# A minibinder at the strand edge of HxsD

The surface covered by the binder on the His-Xaa-Ser system protein HxsD, from Oceanidesulfovibrio, was made up largely of β-strands. It comprised an exposed strand edge near the C-terminus, an adjoining patch of aromatic and aliphatic side chains, and a polar rim rich in acidic residues. The binder was a 73-residue miniprotein with an N-terminal loop, a single strand and three helices. All structures and outcomes described here came from computational prediction, and none was tested experimentally.

Target sequence: MTNQSTTSRPLGLLREIMETIGLEATYAYDDLVFASHNVYLVQFPEDAGGSLRLFFNKDCEEDTARAIENAFVQEAARRDLKAVRAGLYELIASEEDEEIEVTLMPEAD

Starting binder sequence: QNRRRSIVFSFNKAKKGDDRSFDLFLFFFDYLVAKIKKRIAAAKDDEERRRLQRFLQRFISFYELLVERRRRQ

Predicted structure:
């Protein structure tokens, strides 16, 4: 039981990776960890053997996203963690509904 | 995990002290203000610009309410 949280959601290792590539972990919500400046977020896998899932802000330029993805995957591998680029996310403030919506858009294809 | 997923944070829940919505609202604030300002700059006409300016004012006022509430807790 002592390793279940560390194995399933290695938040400490994730923070190290994010700090190393220059975009610090800013806020964790459920299975999501948002990077500083809302450039990308990381979703933990449902099981300990799964890959960390990267979602980039829809506004992020592709060259920037590719560079972050490559650095993240490399730093994760150094810590025996798998990581994949899974899609985009969007962050919208709705004037009509008086709410903030975060939408994850996985690459199905 | 391979499906579209939405998470919604209501201003009303944050007003009533829902800490999760509160913290995320504060964290997202600067980014969202910048986005709203970009929409104002790209407004097609005066009606849209004024509507977005009023929205921005409400958004900032709501943030100030939440910050003041945090200080009193």
């Amino acid at each position: 039981m002592t390793n279940q949280s560390t194995t399933s959601r290695p938040l400490g290792l994730l923070r190290e990776i994010m700090e190393t590539i220059g975009l610090e972990a800013t806020y964790a919500y459920d299975d999501l960890v948002f990077a500083s400046h809302n450039v990308y977020l990381v979703q933990f896998p449902e099981d300990a053997g799964g890959s960390l899932r990267l979602f980039f802000n829809k506004d992020c330029e592709e060259d920037t996203a590719r560079a972050i993805e490559n650095a993240f995957v490399q730093e994760a591998a150094r810590r025996d963690l798998k990581a994949v680029r899974a899609g985009l996310y969007e962050l919208i403030a709705s004037e009509e509904d008086e709410e903030i919506e975060v939408t994850l858009m996985p690459e199905a294809d | 995990q391979n499906r579209r997923r939405s998470i919604v944070f209501s201003f009303n829940k944050a007003k009533k002290g829902d800490d999760r919505s509160f913290d995320l609202f504060l964290f997202f604030f600067d980014y969202l203000v910048a986005k709203i300002k970009k929409r104002i700059a790209a407004a097609k006409d005066d009606e849209e610009r004024r509507r977005l300016q009023r929205f921005l004012q409400r958004f900032i006022s709501f943030y100030e309410l939440l910050v003041e509430r945090r200080r009193r807790q």

In the starting model, the binder's strand paired with the target's edge strand through backbone hydrogen bonds to I100, V102 and L104. Helix 2 lay across the patch formed by target Y27, Y29, F34, L91 and I100, while helix 3 reached target residues A93 to E95. Each trial applied an edit to the running best and was judged against that design.

## The hydrophobic patch and the paired strand

In trial 1, F28N in helix 2 decreased predicted affinity. Binder F28 had sat among target F34, N38, L91, I100 and V102, whereas asparagine reached only L91. The neighbouring binder residues L24 and F27 also lost contacts. A short polar amide was probably a poor substitute for a ring in this mostly nonpolar pocket, and new salt bridges from binder R5, R39 and R58 did not make up the difference.

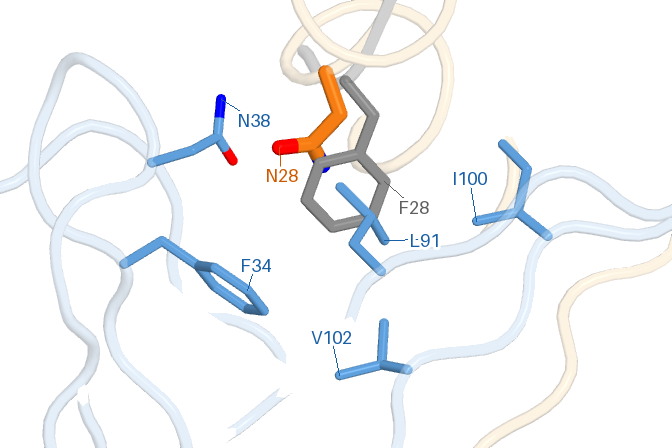
F28N beside target F34, N38, L91, I100 and V102, with the old side chain in gray, the new one in orange and target residues in blue. In every panel, a dashed line is a polar contact in that particular model; some don't hold up in repeat predictions, and the text doesn't count them.

Trial 2 placed R5L at the start of the binder's strand, and the design ranked lower. Leucine preserved both the backbone pairing and the packing with target L104, but could not replace the arginine's salt bridge to target D31. Binder Q1 also lost contacts with the target. A positive charge seemed better suited than a purely hydrophobic group to this acidic stretch of the rim.

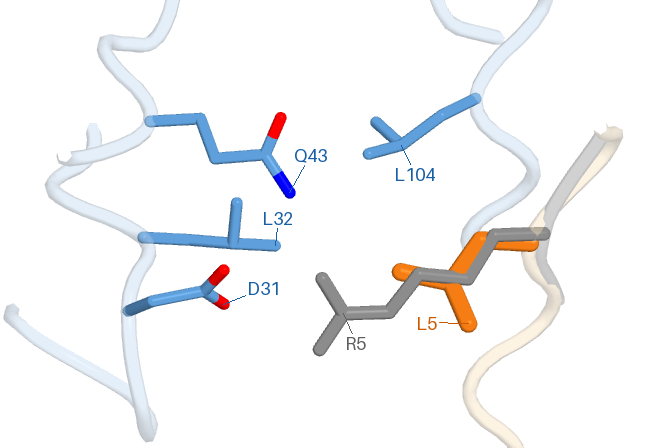
R5L with target D31, L32, Q43 and L104.

With F9V, further along the strand, predicted binding was improved in trial 3, and this design became the running best. The phenylalanine had touched target Y29, I100 and V102. Valine gave up that packing and kept only the backbone pairing with I100, so the contacts alone did not explain the gain. Its β-branched side chain favors strand geometry, and its smaller size may have eased crowding between the strand and helix 2.

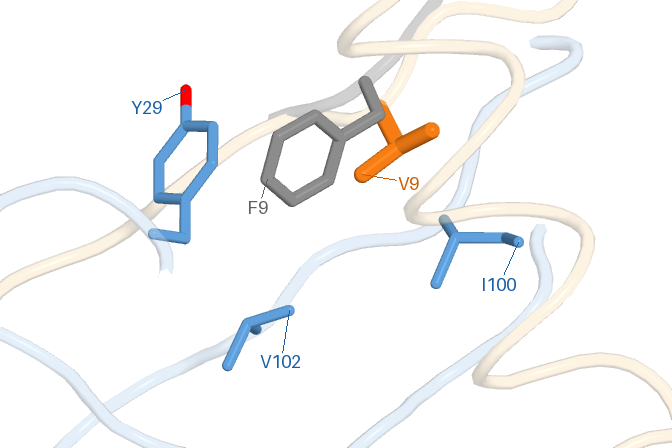
F9V with target Y29, I100 and V102.

Trial 4 changed the same position again with V9Q, and predicted affinity fell sharply. Where valine had paired with target I100, the glutamine variant could not be placed reliably on the target at all. Since both phenylalanine and valine had supported a complex, the position probably needed a nonpolar side chain facing the hydrophobic patch. V9 was retained.

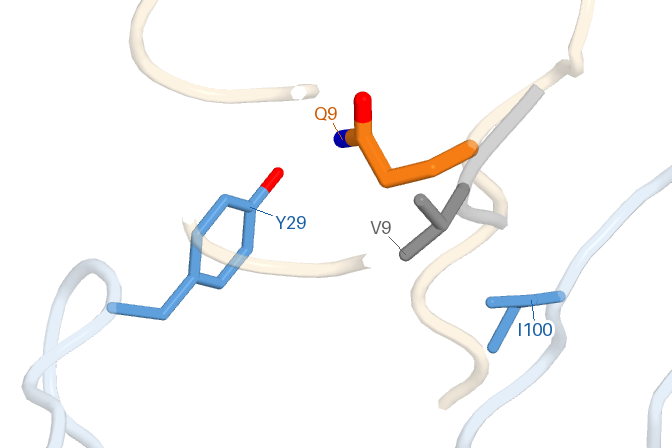
V9Q with target Y29 and I100.

## The N-terminal loop

Q1R, in trial 5, was predicted to diminish binding. In the running best, binder Q1 only grazed target E46, and arginine found no lasting partner despite that nearby negative charge. New contacts appeared elsewhere, from binder N12, R20 and F59, suggesting a small shift in the pose, but they offered no clear reason for the decline.

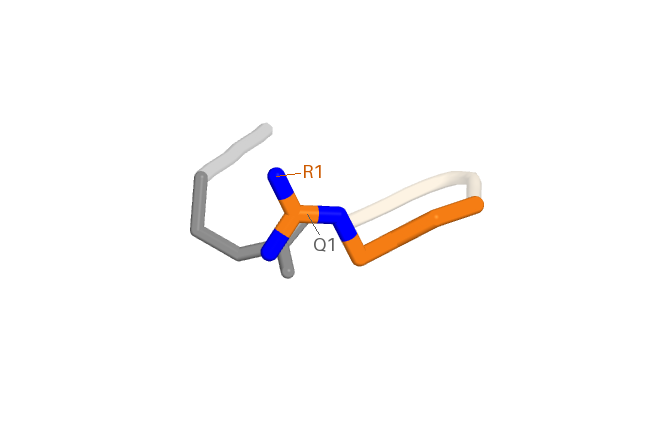
Q1R, with the old binder superimposed on the new pose and no target residue near enough to be shown.

Predicted binding was essentially unchanged by R3D in trial 6, and the edit was not kept. Arginine and aspartate alike made only glancing contact with target P106. Tolerance of a full charge reversal suggested that this side chain faced mainly solvent.

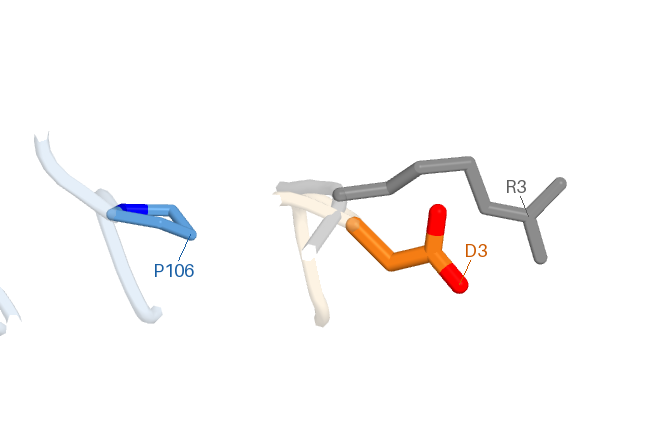
R3D next to target P106.

## The inner faces of helix 2 and the strand

Trial 7 introduced L32E into helix 2, and the design ranked far lower. Binder L32 had rested against target L91, A93 and I100, and with glutamate there the model no longer settled on a dependable complex. Burying a carboxylate among these nonpolar residues would strip it of water without supplying a countercharge, which was the likely cost.

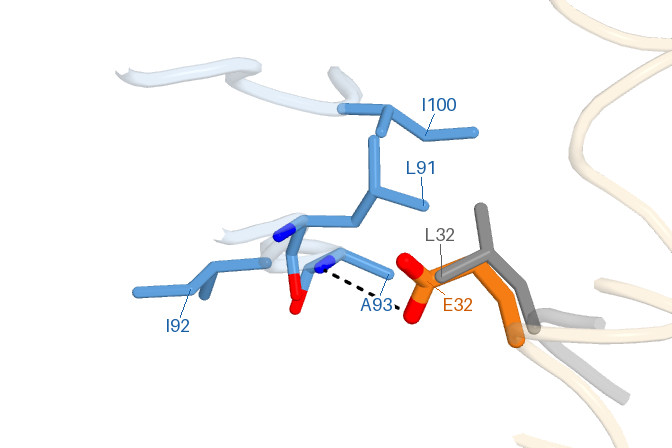
L32E with target L91, I92, A93 and I100.

In trial 8, F28L greatly reduced predicted binding. Leucine still touched target F34 and L91, but lost the phenylalanine's reach to N38, I100 and V102. Binder L24 gained a contact with target F34, while binder R4 lost one with target T103. Taken with F28N, this implied that hydrophobicity alone was insufficient: the pocket seemed to need a side chain broad enough to span it as far as the edge strand.

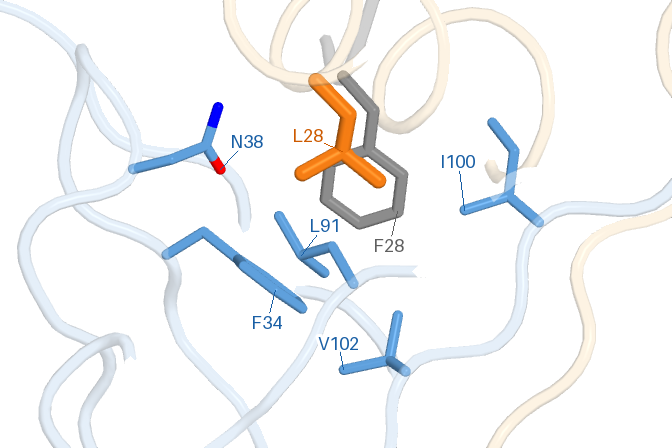
F28L with target F34, N38, L91, I100 and V102.

A large decrease in predicted affinity followed R5G in trial 9. The arginine had bridged to target D31 and paired its backbone with target L104, but the glycine variant yielded no trustworthy binding mode. Like leucine, glycine removed the charge. It also makes a backbone more flexible and is a poor strand former, which may explain why the leucine variant held its pairing and this one gave no clear pose.

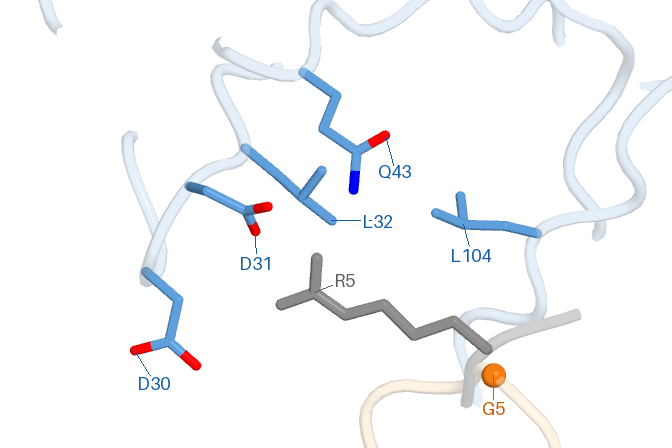
R5G with target D30, D31, L32, Q43 and L104.

Trial 10 tested I7K in the middle of the strand, and it was predicted to diminish binding markedly. Binder I7 had lain against target Y29 and V102. Lysine kept the backbone pairing with V102 but lost that packing, instead touching target L32 and forming salt bridges with target D30 and D31. Meanwhile, the existing bridges from binder R5 to D31 and from binder R20 to D30 disappeared. The lysine thus appeared to sacrifice hydrophobic contact merely to compete for acids that already had partners.

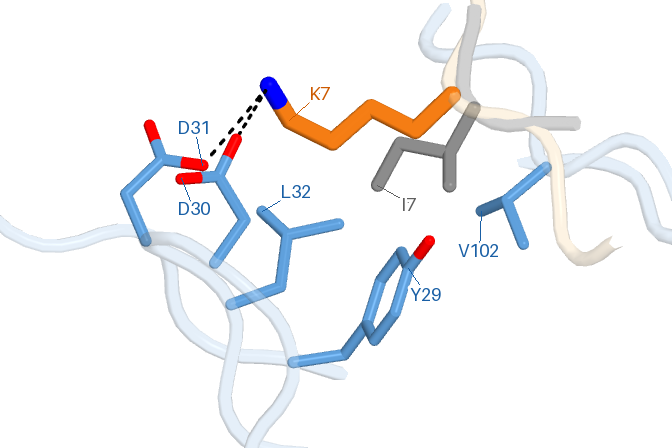
I7K with target Y29, D30, D31, L32 and V102.

With F28Y in trial 11, the design ranked much lower. Although tyrosine adds only a hydroxyl to the ring that had spanned target F34, N38, L91, I100 and V102, the position of the binder became uncertain. The pocket probably offered that hydroxyl neither room nor a suitable hydrogen-bonding partner. Phenylalanine had now outperformed a small polar residue, an aliphatic one and a slightly larger aromatic one, consistent with a close fit in both shape and polarity.

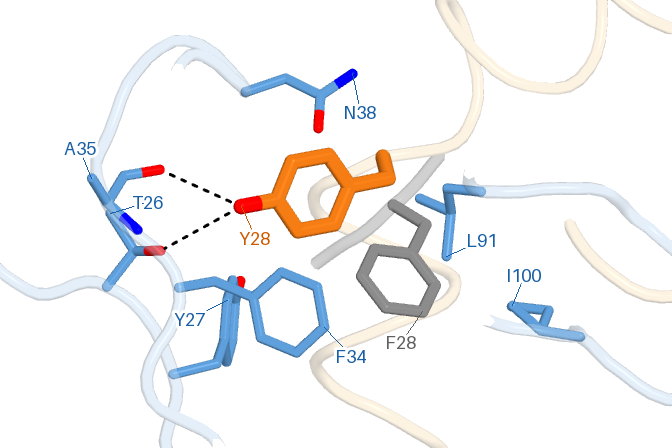
F28Y with target T26, Y27, F34, A35, N38, L91 and I100.

## Along the target's C-terminal strand and tail

In trial 12, N2H in the N-terminal loop caused a steep drop in predicted affinity. Binder N2 had only brushed target R53 and P106, and histidine leaned on target A108 instead. Binder F27 also exchanged a contact with target A35 for one with N38. These modest changes did not account for so large an effect.

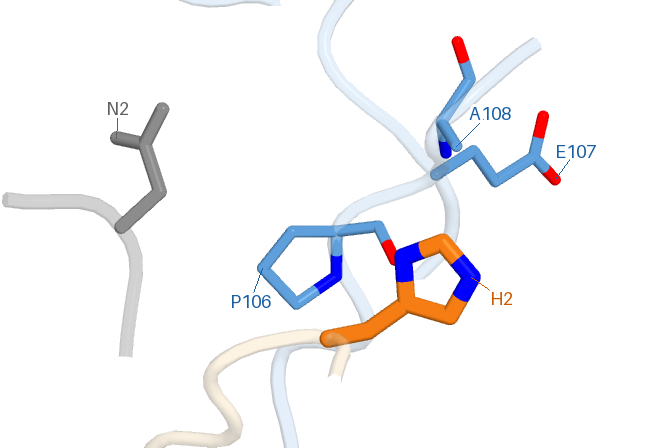
N2H near target P106, E107 and A108, with the old binder superimposed on the new pose.

S6T, on the outer face of the strand, was predicted to boost binding in trial 13 and joined F9V in the running best. Serine had touched and hydrogen-bonded to target E101, whereas threonine hydrogen-bonded to target T103. In helix 3, binder F59 gained a contact with target A93. Threonine keeps a hydroxyl while adding a β-branch, so a stronger preference for the strand conformation may have mattered more than the change of partner.

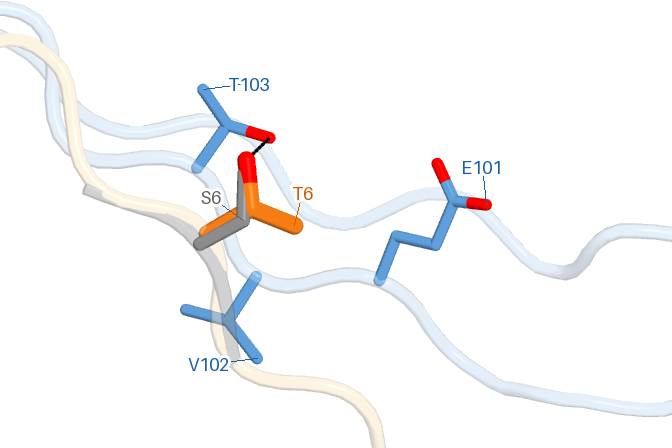
S6T opposite target E101, V102 and T103.

Predicted affinity increased with R4W in trial 14, at the last loop position before the strand, and the edit was carried forward. Arginine had lain across target T103 and M105. Tryptophan kept those contacts and extended them to P106, its broad indole ring plausibly covering the methionine and proline better than a flexible, charged chain could. The hydrogen bond from binder T6 to target T103 was lost, suggesting that this bond was dispensable.

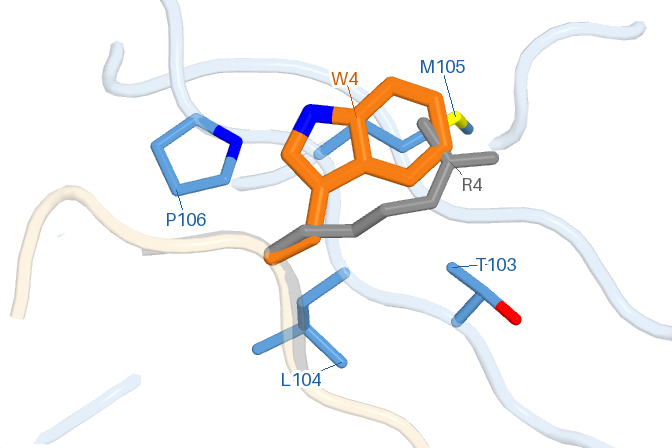
R4W against target T103, L104, M105 and P106.

## The margins of the patch and the strand's outer face

Trial 15 made the edit Y31I in helix 2, and predicted binding was strongly reduced. Binder Y31 had packed against target N38, N57 and L91 while hydrogen-bonding to N57 and D59. Isoleucine retained contact with N38 and L91 but had neither the reach nor the hydroxyl to engage the polar pair. Binder F27 and Q1 also lost contacts, although the bond from binder T6 to target T103 returned. Tyrosine appeared well matched to this boundary between nonpolar and polar surface.

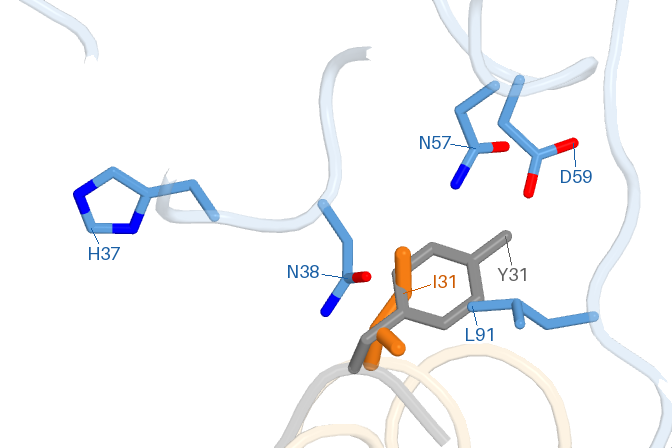
Y31I with target H37, N38, N57, D59 and L91.

V8R, in trial 16, left the ranking about the same and was not adopted. Arginine maintained the valine's contact with target E99 and added a salt bridge to it. On the exposed face of the strand, that ion pair probably gained little in competition with water, and any benefit may have been offset by the loss of a β-branched residue.

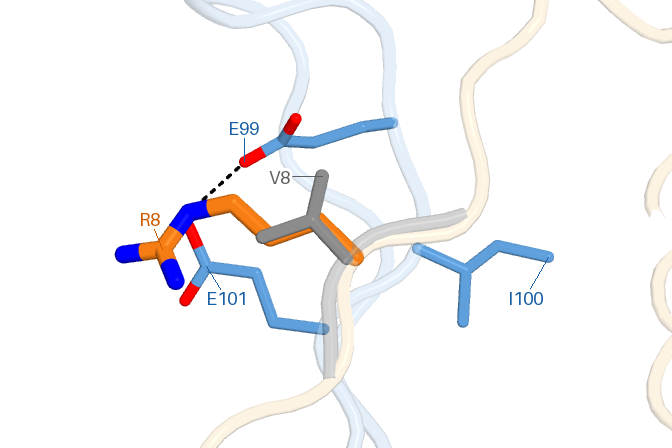
V8R with target E99, I100 and E101.

In trial 17, L24F in helix 2 decreased predicted affinity substantially. Binder L24 had contacted target Y27 and Y29. Phenylalanine kept both, added a backbone hydrogen bond to Y27 and reached into the pocket of target F34, L91, I100 and V102. That pocket already held binder F28, however, and binder F27 lost its interactions with target F34, S36 and N38. The extra ring probably crowded its neighbours, so that its wider contacts came at the expense of the fit of the helix.

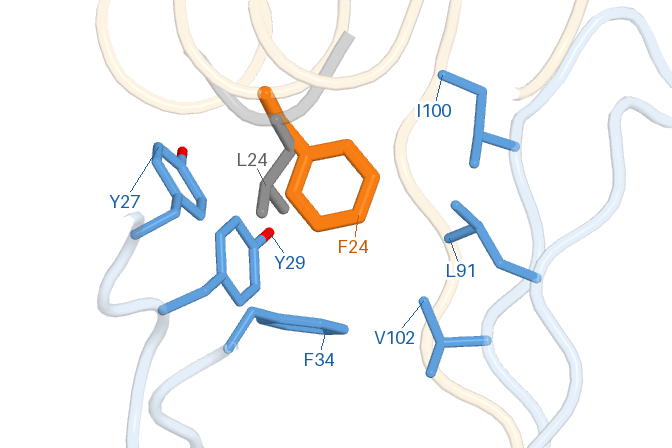
L24F with target Y27, Y29, F34, L91, I100 and V102.

## The complex as a whole

The best design overall was that of trial 14, carrying R4W/S6T/F9V. It ranked far higher than the starting binder, and its interface was predicted with confidence. All the retained edits lay in or beside the binder's strand, leaving the helices unchanged in sequence.

Final binder sequence: QNRWRTIVVSFNKAKKGDDRSFDLFLFFFDYLVAKIKKRIAAAKDDEERRRLQRFLQRFISFYELLVERRRRQ

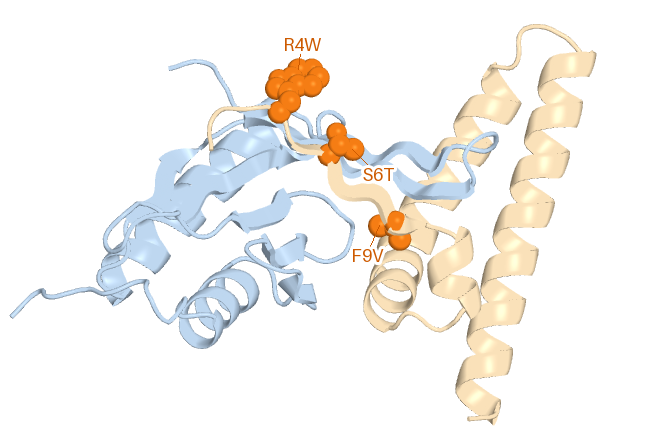
The whole final complex, with the target in pale blue, the binder in pale orange and the side chains that differ from the start as orange spheres.

## What the target wants from a binder

The predictions favored a binder strand paired with the backbone of target I100, V102 and L104. Along it, the preferred binder residues were arginine at position 5 for target D31, threonine at 6, nonpolar isoleucine at 7 against target Y29, and compact valine at 9. Just before the strand, tryptophan at position 4 suited the surface of target T103, M105 and P106.

On helix 2, the predictions favored phenylalanine at position 28 in the central pocket, flanked by leucines at 24 and 32. Tyrosine at 31 linked that patch to target N57 and D59. Binder positions 3 and 8 each tolerated the charge change tried, whereas Q1 and N2 were better left alone, for reasons that remained unclear.

The changes to avoid were polar or charged side chains at binder positions 7, 9, 28 and 32, loss of the arginine at 5 (especially to glycine), loss of the tyrosine at 31, a smaller or hydroxylated side chain at 28, and an aromatic ring at 24. Added salt bridges and more extensive contacts did not by themselves improve predicted binding, which appeared to depend on a well-formed strand beside a closely fitted hydrophobic core.